# Mutating a minibinder against nucleoid-associated protein GX894_07260

The target is nucleoid-associated protein GX894_07260, from Bacillota.

Target sequence: MQKALQQLGKMQARMEKVQEELAEKTVTATAGGGAVTVEISGTLEVKKVTLDPETLEDREMLEDLLQAAFNEAIRKAQELSAQEMAKVAGDLKIPGLPGGLF

Starting binder: MSLLEKRLKKFSKKEKKVFDEAAKVFKKNGDIEDAFAKAAKLVKDNFTPVEKPRLIGGIILAVGVNSDEETRKLAEKLYLKVDKFYEKLVKNQ

Backbone model:
Amino acid sequence: MQKALQQLGKMQARMEKVQEELAEKTVTATAGGGAVTVEISGTLEVKKVTLDPETLEDREMLEDLLQAAFNEAIRKAQELSAQEMAKVAGDLKIPGLPGGLF
Amino acid sequence: MSLLEKRLKKFSKKEKKVFDEAAKVFKKNGDIEDAFAKAAKLVKDNFTPVEKPRLIGGIILAVGVNSDEETRKLAEKLYLKVDKFYEKLVKNQ
């Protein structure tokens, strides 16, 4: 059981580091060929929204593009976060890591 | 019933199968890395990337249930962190 306690302690430290790093890691999603761009962190914090000024002339299109861009950004950020979390288990020298196997 | 045992009951039968096999390995040699290695082989193509953090939490619970008091308390603390992380990934709050 001393081995298990040490292993859990290492996992806790790795998880804390992953969580800190996720706040710094971002993904971007675009909609409308770049008319809307959303940058979001691995902790799901929106860092930046960029709009092509021409989209401001069509409110309904802008609303649709925003919805698409945010949903895609969230999807990408969730994938990033899950991949980074899998590294917590992967640094235990499990064959076939990184996150593709776990 | 402990917190860990209560939380394990909320997992699916498919998930619990993975945890049971990991726990068997852990009981044999007290090695969490070996338990995760067994789980990784079972999980491979059966779960999506966003589902995998939940499985990490469940394996931690299964190890904790089969551990002494000190190890179990750390497992519970770590599980709660992983559970919170999973909630942010998949649930609208």

All structures and binding effects here are predictions, not measurements, and may be mistaken.

## Gln56, Tyr68 and Leu88

Problem: The starting binder is our reference. What happens with glutamine in place of its Ile56, tyrosine in place of Asp68 and leucine in place of Lys88? Only Ile56 has steady partners, target Met85 and Phe102.

Solution: Computed binding drops sharply, and the variant cannot be placed reliably. A polar amide may suit those greasy neighbors poorly, but no mutation is tested alone.

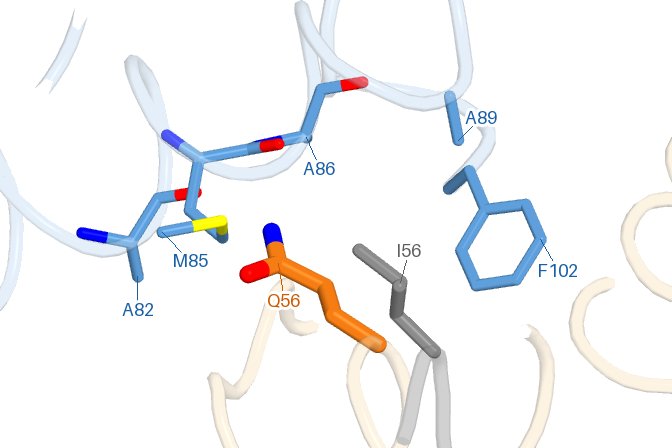
Glutamine (new, orange) in place of Ile56 (old, gray), overlaid on the reference pose near target Met85 and Phe102 (blue). Dashes in these pictures mark polar contacts in a single prediction; only those that persist from model to model count as bonds in the text.

## Phe52

Problem: Binder Lys52 rests against target Phe102. How does phenylalanine fare in its place?

Solution: Predicted affinity is about the same, so the reference stays. The ring touches target Ala86 and Phe102, perhaps doing little more than lysine's hydrocarbon stem already does.

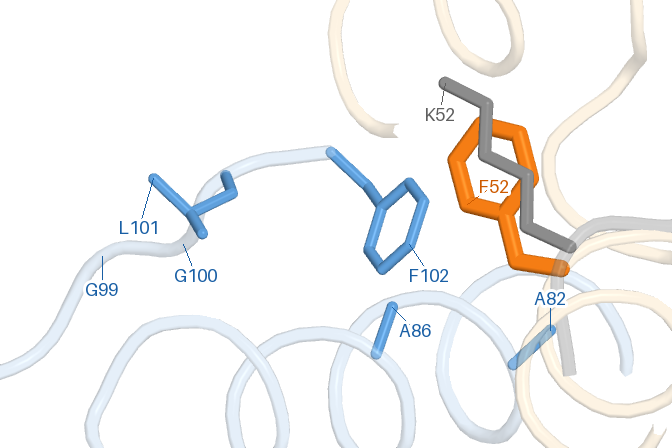
Phenylalanine in place of Lys52, with target Ala86 and Phe102.

## Met56

Problem: What about methionine alone in place of binder Ile56, the neighbor of target Met85 and Phe102?

Solution: The variant ranks higher and becomes the reference. Met56 touches target Met11, Met85, Val88 and Ala89. Its longer, flexible side chain probably fits this hydrophobic patch better than branched isoleucine.

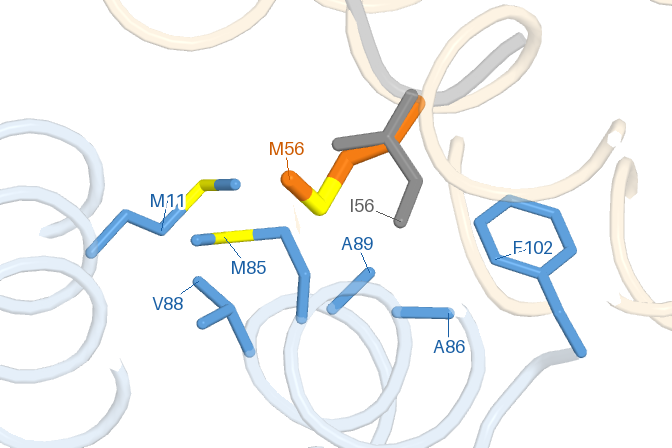
Methionine in place of Ile56, with target Met11, Met85, Val88 and Ala89.

## Arg81

Problem: Binder Lys81 forms a salt bridge with target Glu16. Does arginine in its place change anything?

Solution: The ranking hardly moves, and lysine stays. Arginine keeps the bridge, leans on target Met15 and hydrogen-bonds to Gln19. Such polar bonds may earn little because water competes for them.

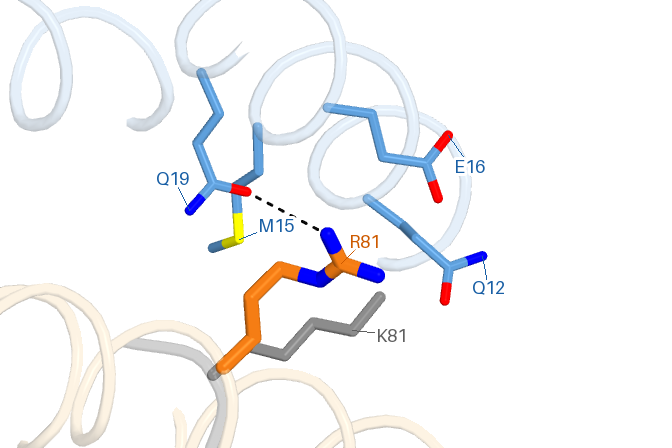
Arginine in place of Lys81, with target Met15, Glu16 and Gln19.

## Leu26

Problem: Binder Phe26 sits against target Ala4. What does leucine do in its place?

Solution: The calculation strongly disfavors it. Leu26 finds no lasting partner, and binder Pro49 and Lys52 lose their contacts with target Gln83 and Ala86. The larger ring may both reach the target and brace the binder's helices.

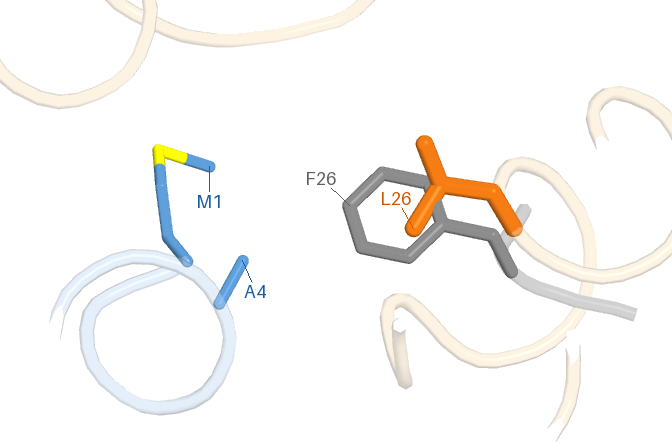
Leucine in place of Phe26, with target Met1 and Ala4.

## Glu50

Problem: Binder Val50 grazes target Gln78, Glu79 and Ala82. How is glutamate received in its place?

Solution: Computed binding goes down, so valine stays. Glu50 only brushes target Glu79 and Ala82, and repulsion between the two glutamates is a plausible cause.

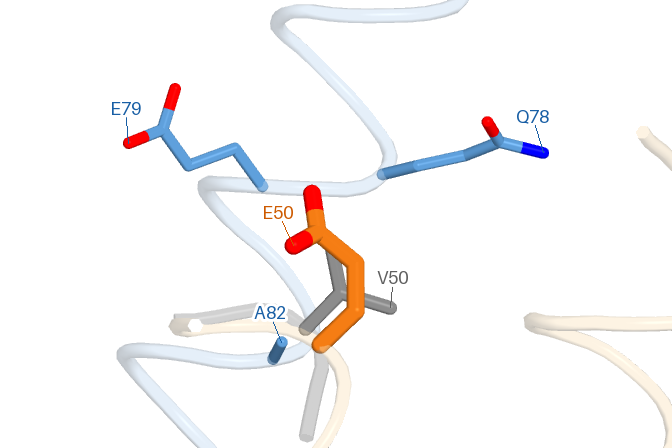
Glutamate in place of Val50, with target Gln78, Glu79 and Ala82.

## Tyr82

Problem: Binder Val82 touches target Met15. What follows from tyrosine in its place?

Solution: By the model, this variant is far less likely to bind. Tyr82 keeps target Met15 and reaches Met85, hydrogen-bonding to its backbone, but binder Pro49, Lys52 and Pro53 all lose contacts. The bulky ring may wedge the partners apart.

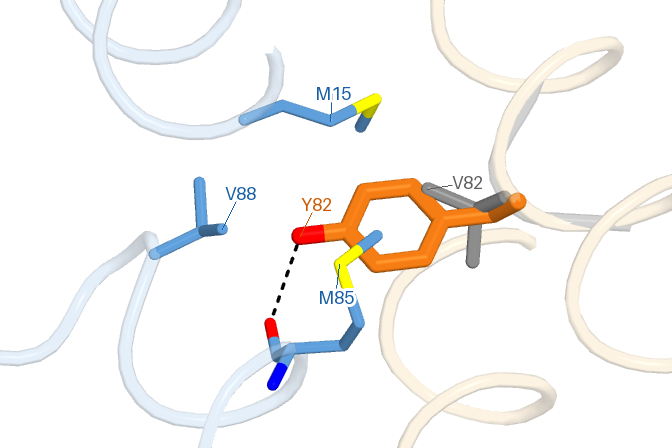
Tyrosine in place of Val82, with target Met15, Met85 and Val88.

## Gln70

Problem: Binder Glu70 lies against target Leu5. What is the effect of glutamine in its place?

Solution: Computed binding holds level, and the reference is unchanged. The similarly shaped Gln70 still touches target Leu5, suggesting that the charge matters little.

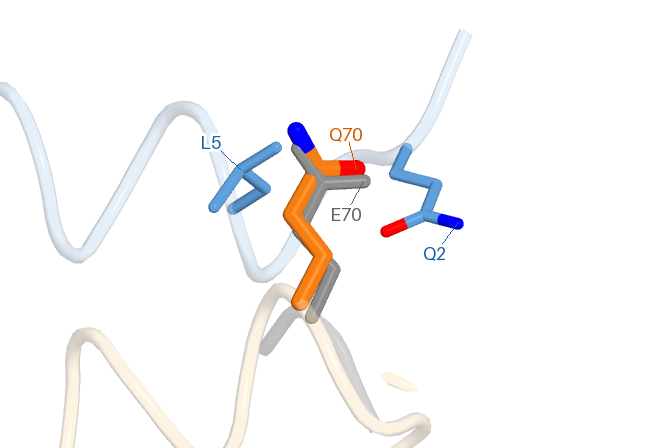
Glutamine in place of Glu70, with target Gln2 and Leu5.

## Gln26, Thr33 and Phe70

Problem: How does the binder fare with glutamine in place of Phe26, threonine in place of Glu33 and phenylalanine in place of Glu70? Phe26 touches target Ala4, Glu33 meets Gln7 and Leu92, and Glu70 meets Leu5.

Solution: It ranks far lower, with no dependable binding geometry. Losing Phe26 is a reasonable suspect given the leucine result, though the other mutations could contribute.

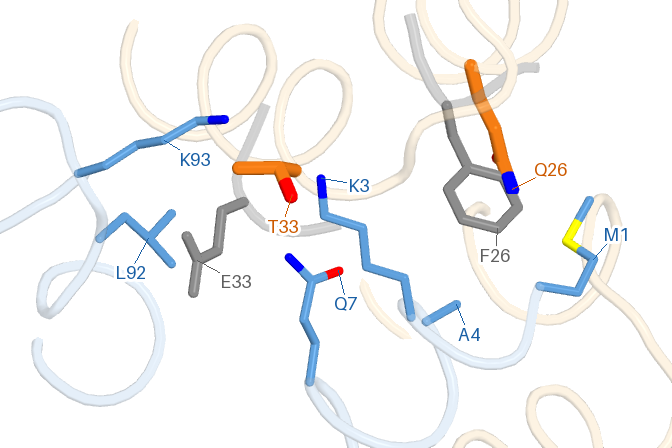
Glutamine in place of Phe26 and threonine in place of Glu33, overlaid on the reference pose near target Ala4, Gln7 and Leu92.

## Ile40, Tyr68 and Thr78

Problem: Binder Ala40 touches target Leu101, Asp68 skims Met1, and Leu78 rests on Leu8 and Gln12. What comes of isoleucine in place of Ala40, tyrosine in place of Asp68 and threonine in place of Leu78?

Solution: Predicted affinity is much lower. Ile40 adds target Phe102, Tyr68 has no steady partner, and Thr78 hydrogen-bonds to Gln12 but loses Leu8. That lost hydrophobic contact may matter, though the three effects cannot be separated.

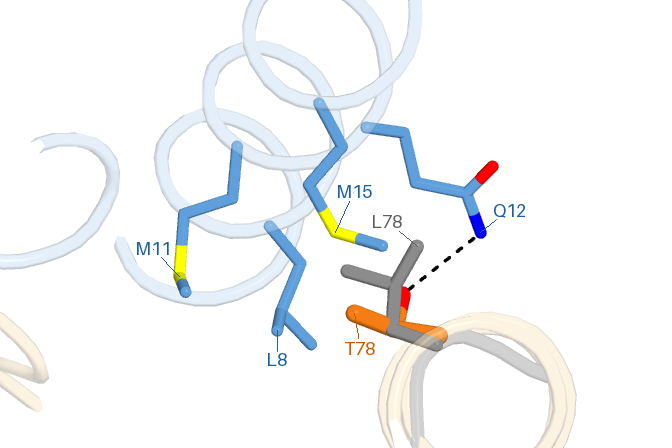
Threonine in place of Leu78, with target Leu8 and Gln12.

## Leu30, Tyr56 and Ile71

Problem: What if the binder has leucine in place of Gly30, tyrosine in place of Met56 and isoleucine in place of Thr71? Gly30 grazes target Lys3, Ala4 and Gln7, Met56 occupies the patch around Met85, and Thr71 touches Ala4.

Solution: The combination is heavily disfavored by the calculation, which leaves the complex's arrangement uncertain. All three mutations add bulk, so crowding is possible, but no contacts are available to confirm it.

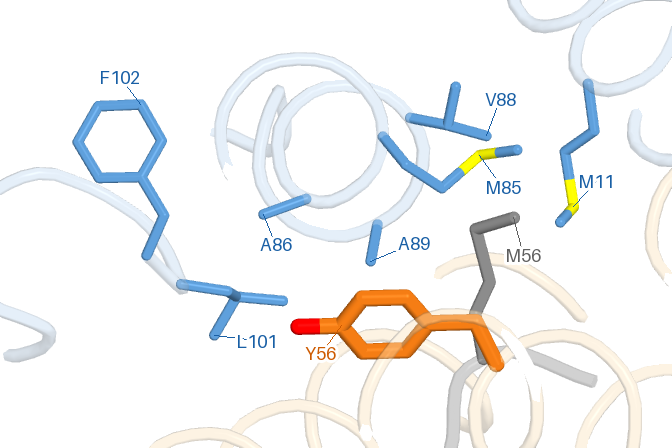
Tyrosine in place of Met56, with target Met11, Met85, Val88 and Ala89.

## Arg92

Problem: Binder Asn92 makes glancing contact with target Gln78. Does arginine in its place matter?

Solution: The variant ranks about level and is not kept. Arg92 merely skims target Leu44, so this position probably contributes little.

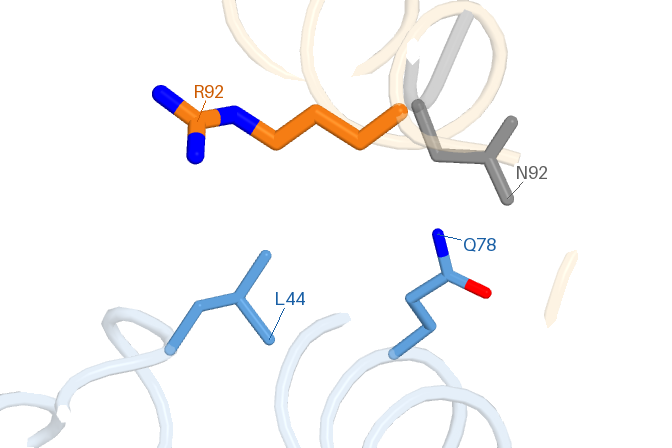
Arginine in place of Asn92, with target Leu44 and Gln78.

## Ala33

Problem: Binder Glu33 contacts target Gln7 and Leu92. What happens with alanine in its place?

Solution: Computed binding goes up, making this the reference. Ala33 nestles against target Leu92 and Lys93, and binder Ile32 now reaches Leu92 too. A small, uncharged side chain may let that stretch of the target settle closer.

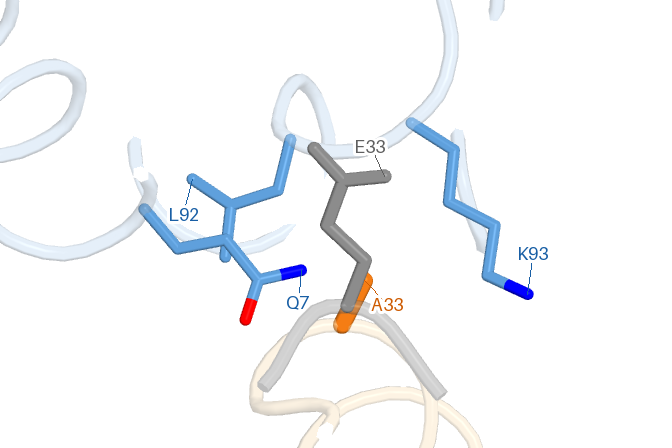
Alanine in place of Glu33, with target Gln7, Leu92 and Lys93.

## Ile50, Met81 and Ile90

Problem: How does the binder do with isoleucine in place of Val50, methionine in place of Lys81 and isoleucine in place of Val90? Both valines graze target Gln78, while Lys81 pairs with Glu16.

Solution: Predicted affinity is higher, and all three mutations enter the reference. Ile50 presses on target Gln78, Met81 trades the salt bridge for contact with Met15, and Ile90 has no regular partner. Binder Leu78 also reaches target Met15. Better cover of that methionine may help, but the credit belongs to the set.

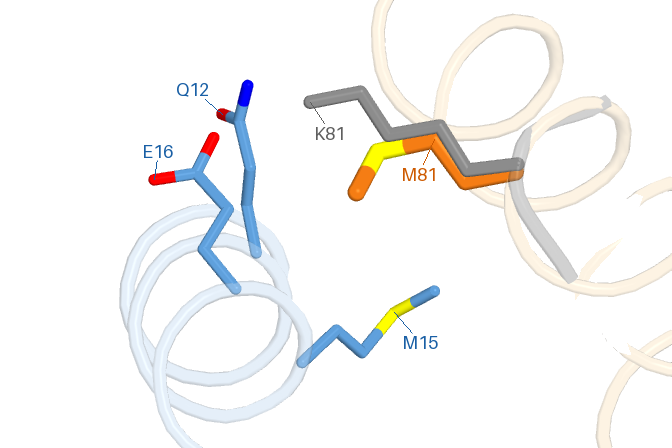
Methionine in place of Lys81, with target Met15 and Glu16.

## Thr78, Tyr85 and Gln89

Problem: Binder Leu78 touches target Leu8, Gln12 and Met15; Phe85 touches Leu22, Ser81 and Met85; Leu89 touches Ala82 and Gln78, with a backbone hydrogen bond to the latter. What about threonine in place of Leu78, tyrosine in place of Phe85 and glutamine in place of Leu89?

Solution: Computed binding falls steeply. Thr78 hydrogen-bonds to target Gln12 but loses Met15, Tyr85 adds a bond to the Ser81 backbone, and Gln89 retains only faint contacts. Together, the new polar bonds apparently fail to repay the lost packing.

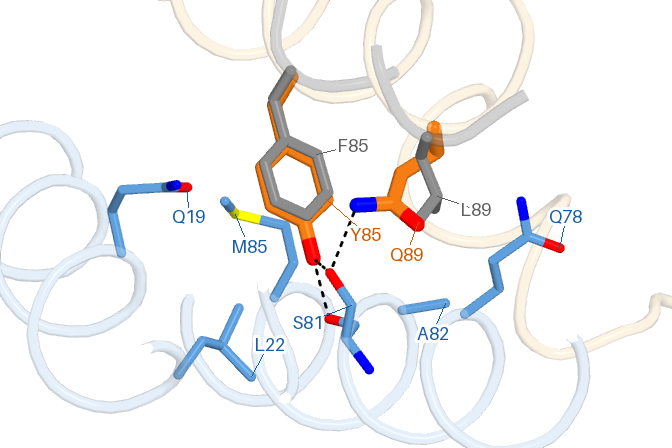
Tyrosine in place of Phe85 and glutamine in place of Leu89, with target Leu22, Gln78, Ser81 and Met85.

## Thr50

Problem: Binder Ile50 leans on target Gln78. How does threonine compare in its place?

Solution: Predicted affinity barely changes, so isoleucine stays. Thr50 touches target Glu79 and Ala82 instead. The site seems to accept a neutral polar group more readily than a negative one.

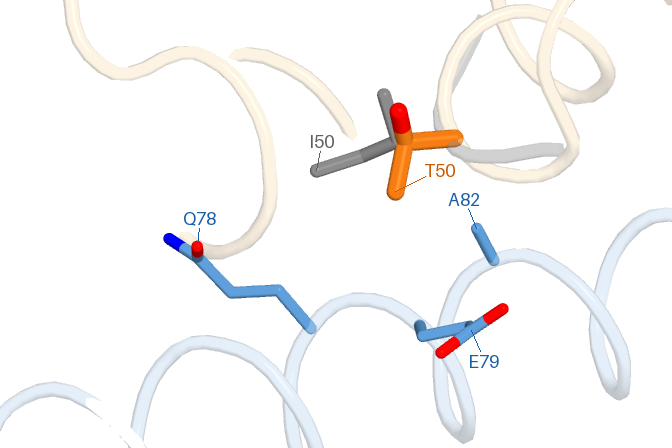
Threonine in place of Ile50, with target Gln78, Glu79 and Ala82.

## Ser59

Problem: Binder Ile59 packs against target Phe102. What results from serine in its place?

Solution: The variant ranks lower and is dropped. Ser59 scarcely reaches target Phe102, probably being too short and polar to cover the ring.

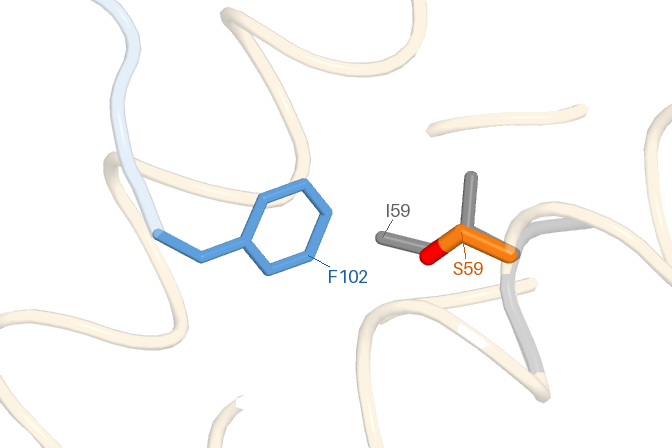
Serine in place of Ile59, with target Phe102.

## What this target wants

The best design carries Ala33, Ile50, Met56, Met81 and Ile90. It ranks far above the start, with a confidently predicted interface.

Final binder: MSLLEKRLKKFSKKEKKVFDEAAKVFKKNGDIADAFAKAAKLVKDNFTPIEKPRLMGGIILAVGVNSDEETRKLAEKLYLMVDKFYEKLIKNQ

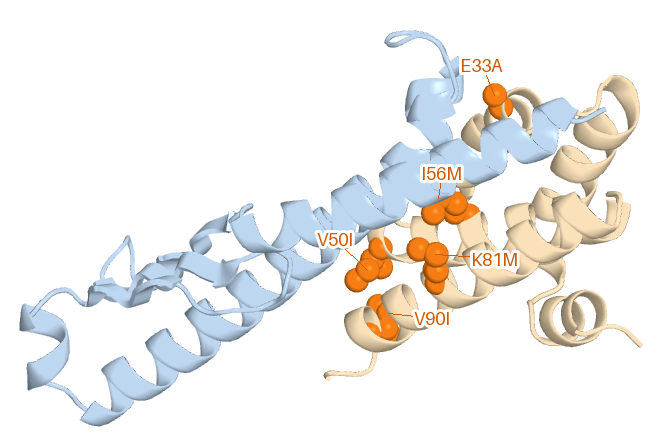
The final complex, with the target pale blue, the binder pale orange and mutated side chains as orange spheres.

The predictions favor a largely hydrophobic binding face. Single mutations support flexible methionine at binder position 56 for the patch around target Met11 and Met85, small alanine at 33 beside target Leu92, and aromatic Phe26 against target Ala4. They also favor keeping compact Val82 against target Met15 and nonpolar Ile59 against target Phe102.

Binder Leu78, Met81, Phe85 and Leu89 extend the nonpolar face, though their support comes from combined mutations. Untested binder residues also carry the modelled interface: Ile32 and Leu74 cover target Leu8, Phe36 meets target Met11 and Phe102, and Asp31 and Asp34 form salt bridges with target Lys3 and Lys93.

Binder positions 52, 70 and 92 tolerate the single mutations tried. The calculations argue against shrinking Phe26 or Ile59, putting a large ring at 82, placing a negative charge at 50, and giving up hydrophobic packing for extra hydrogen bonds.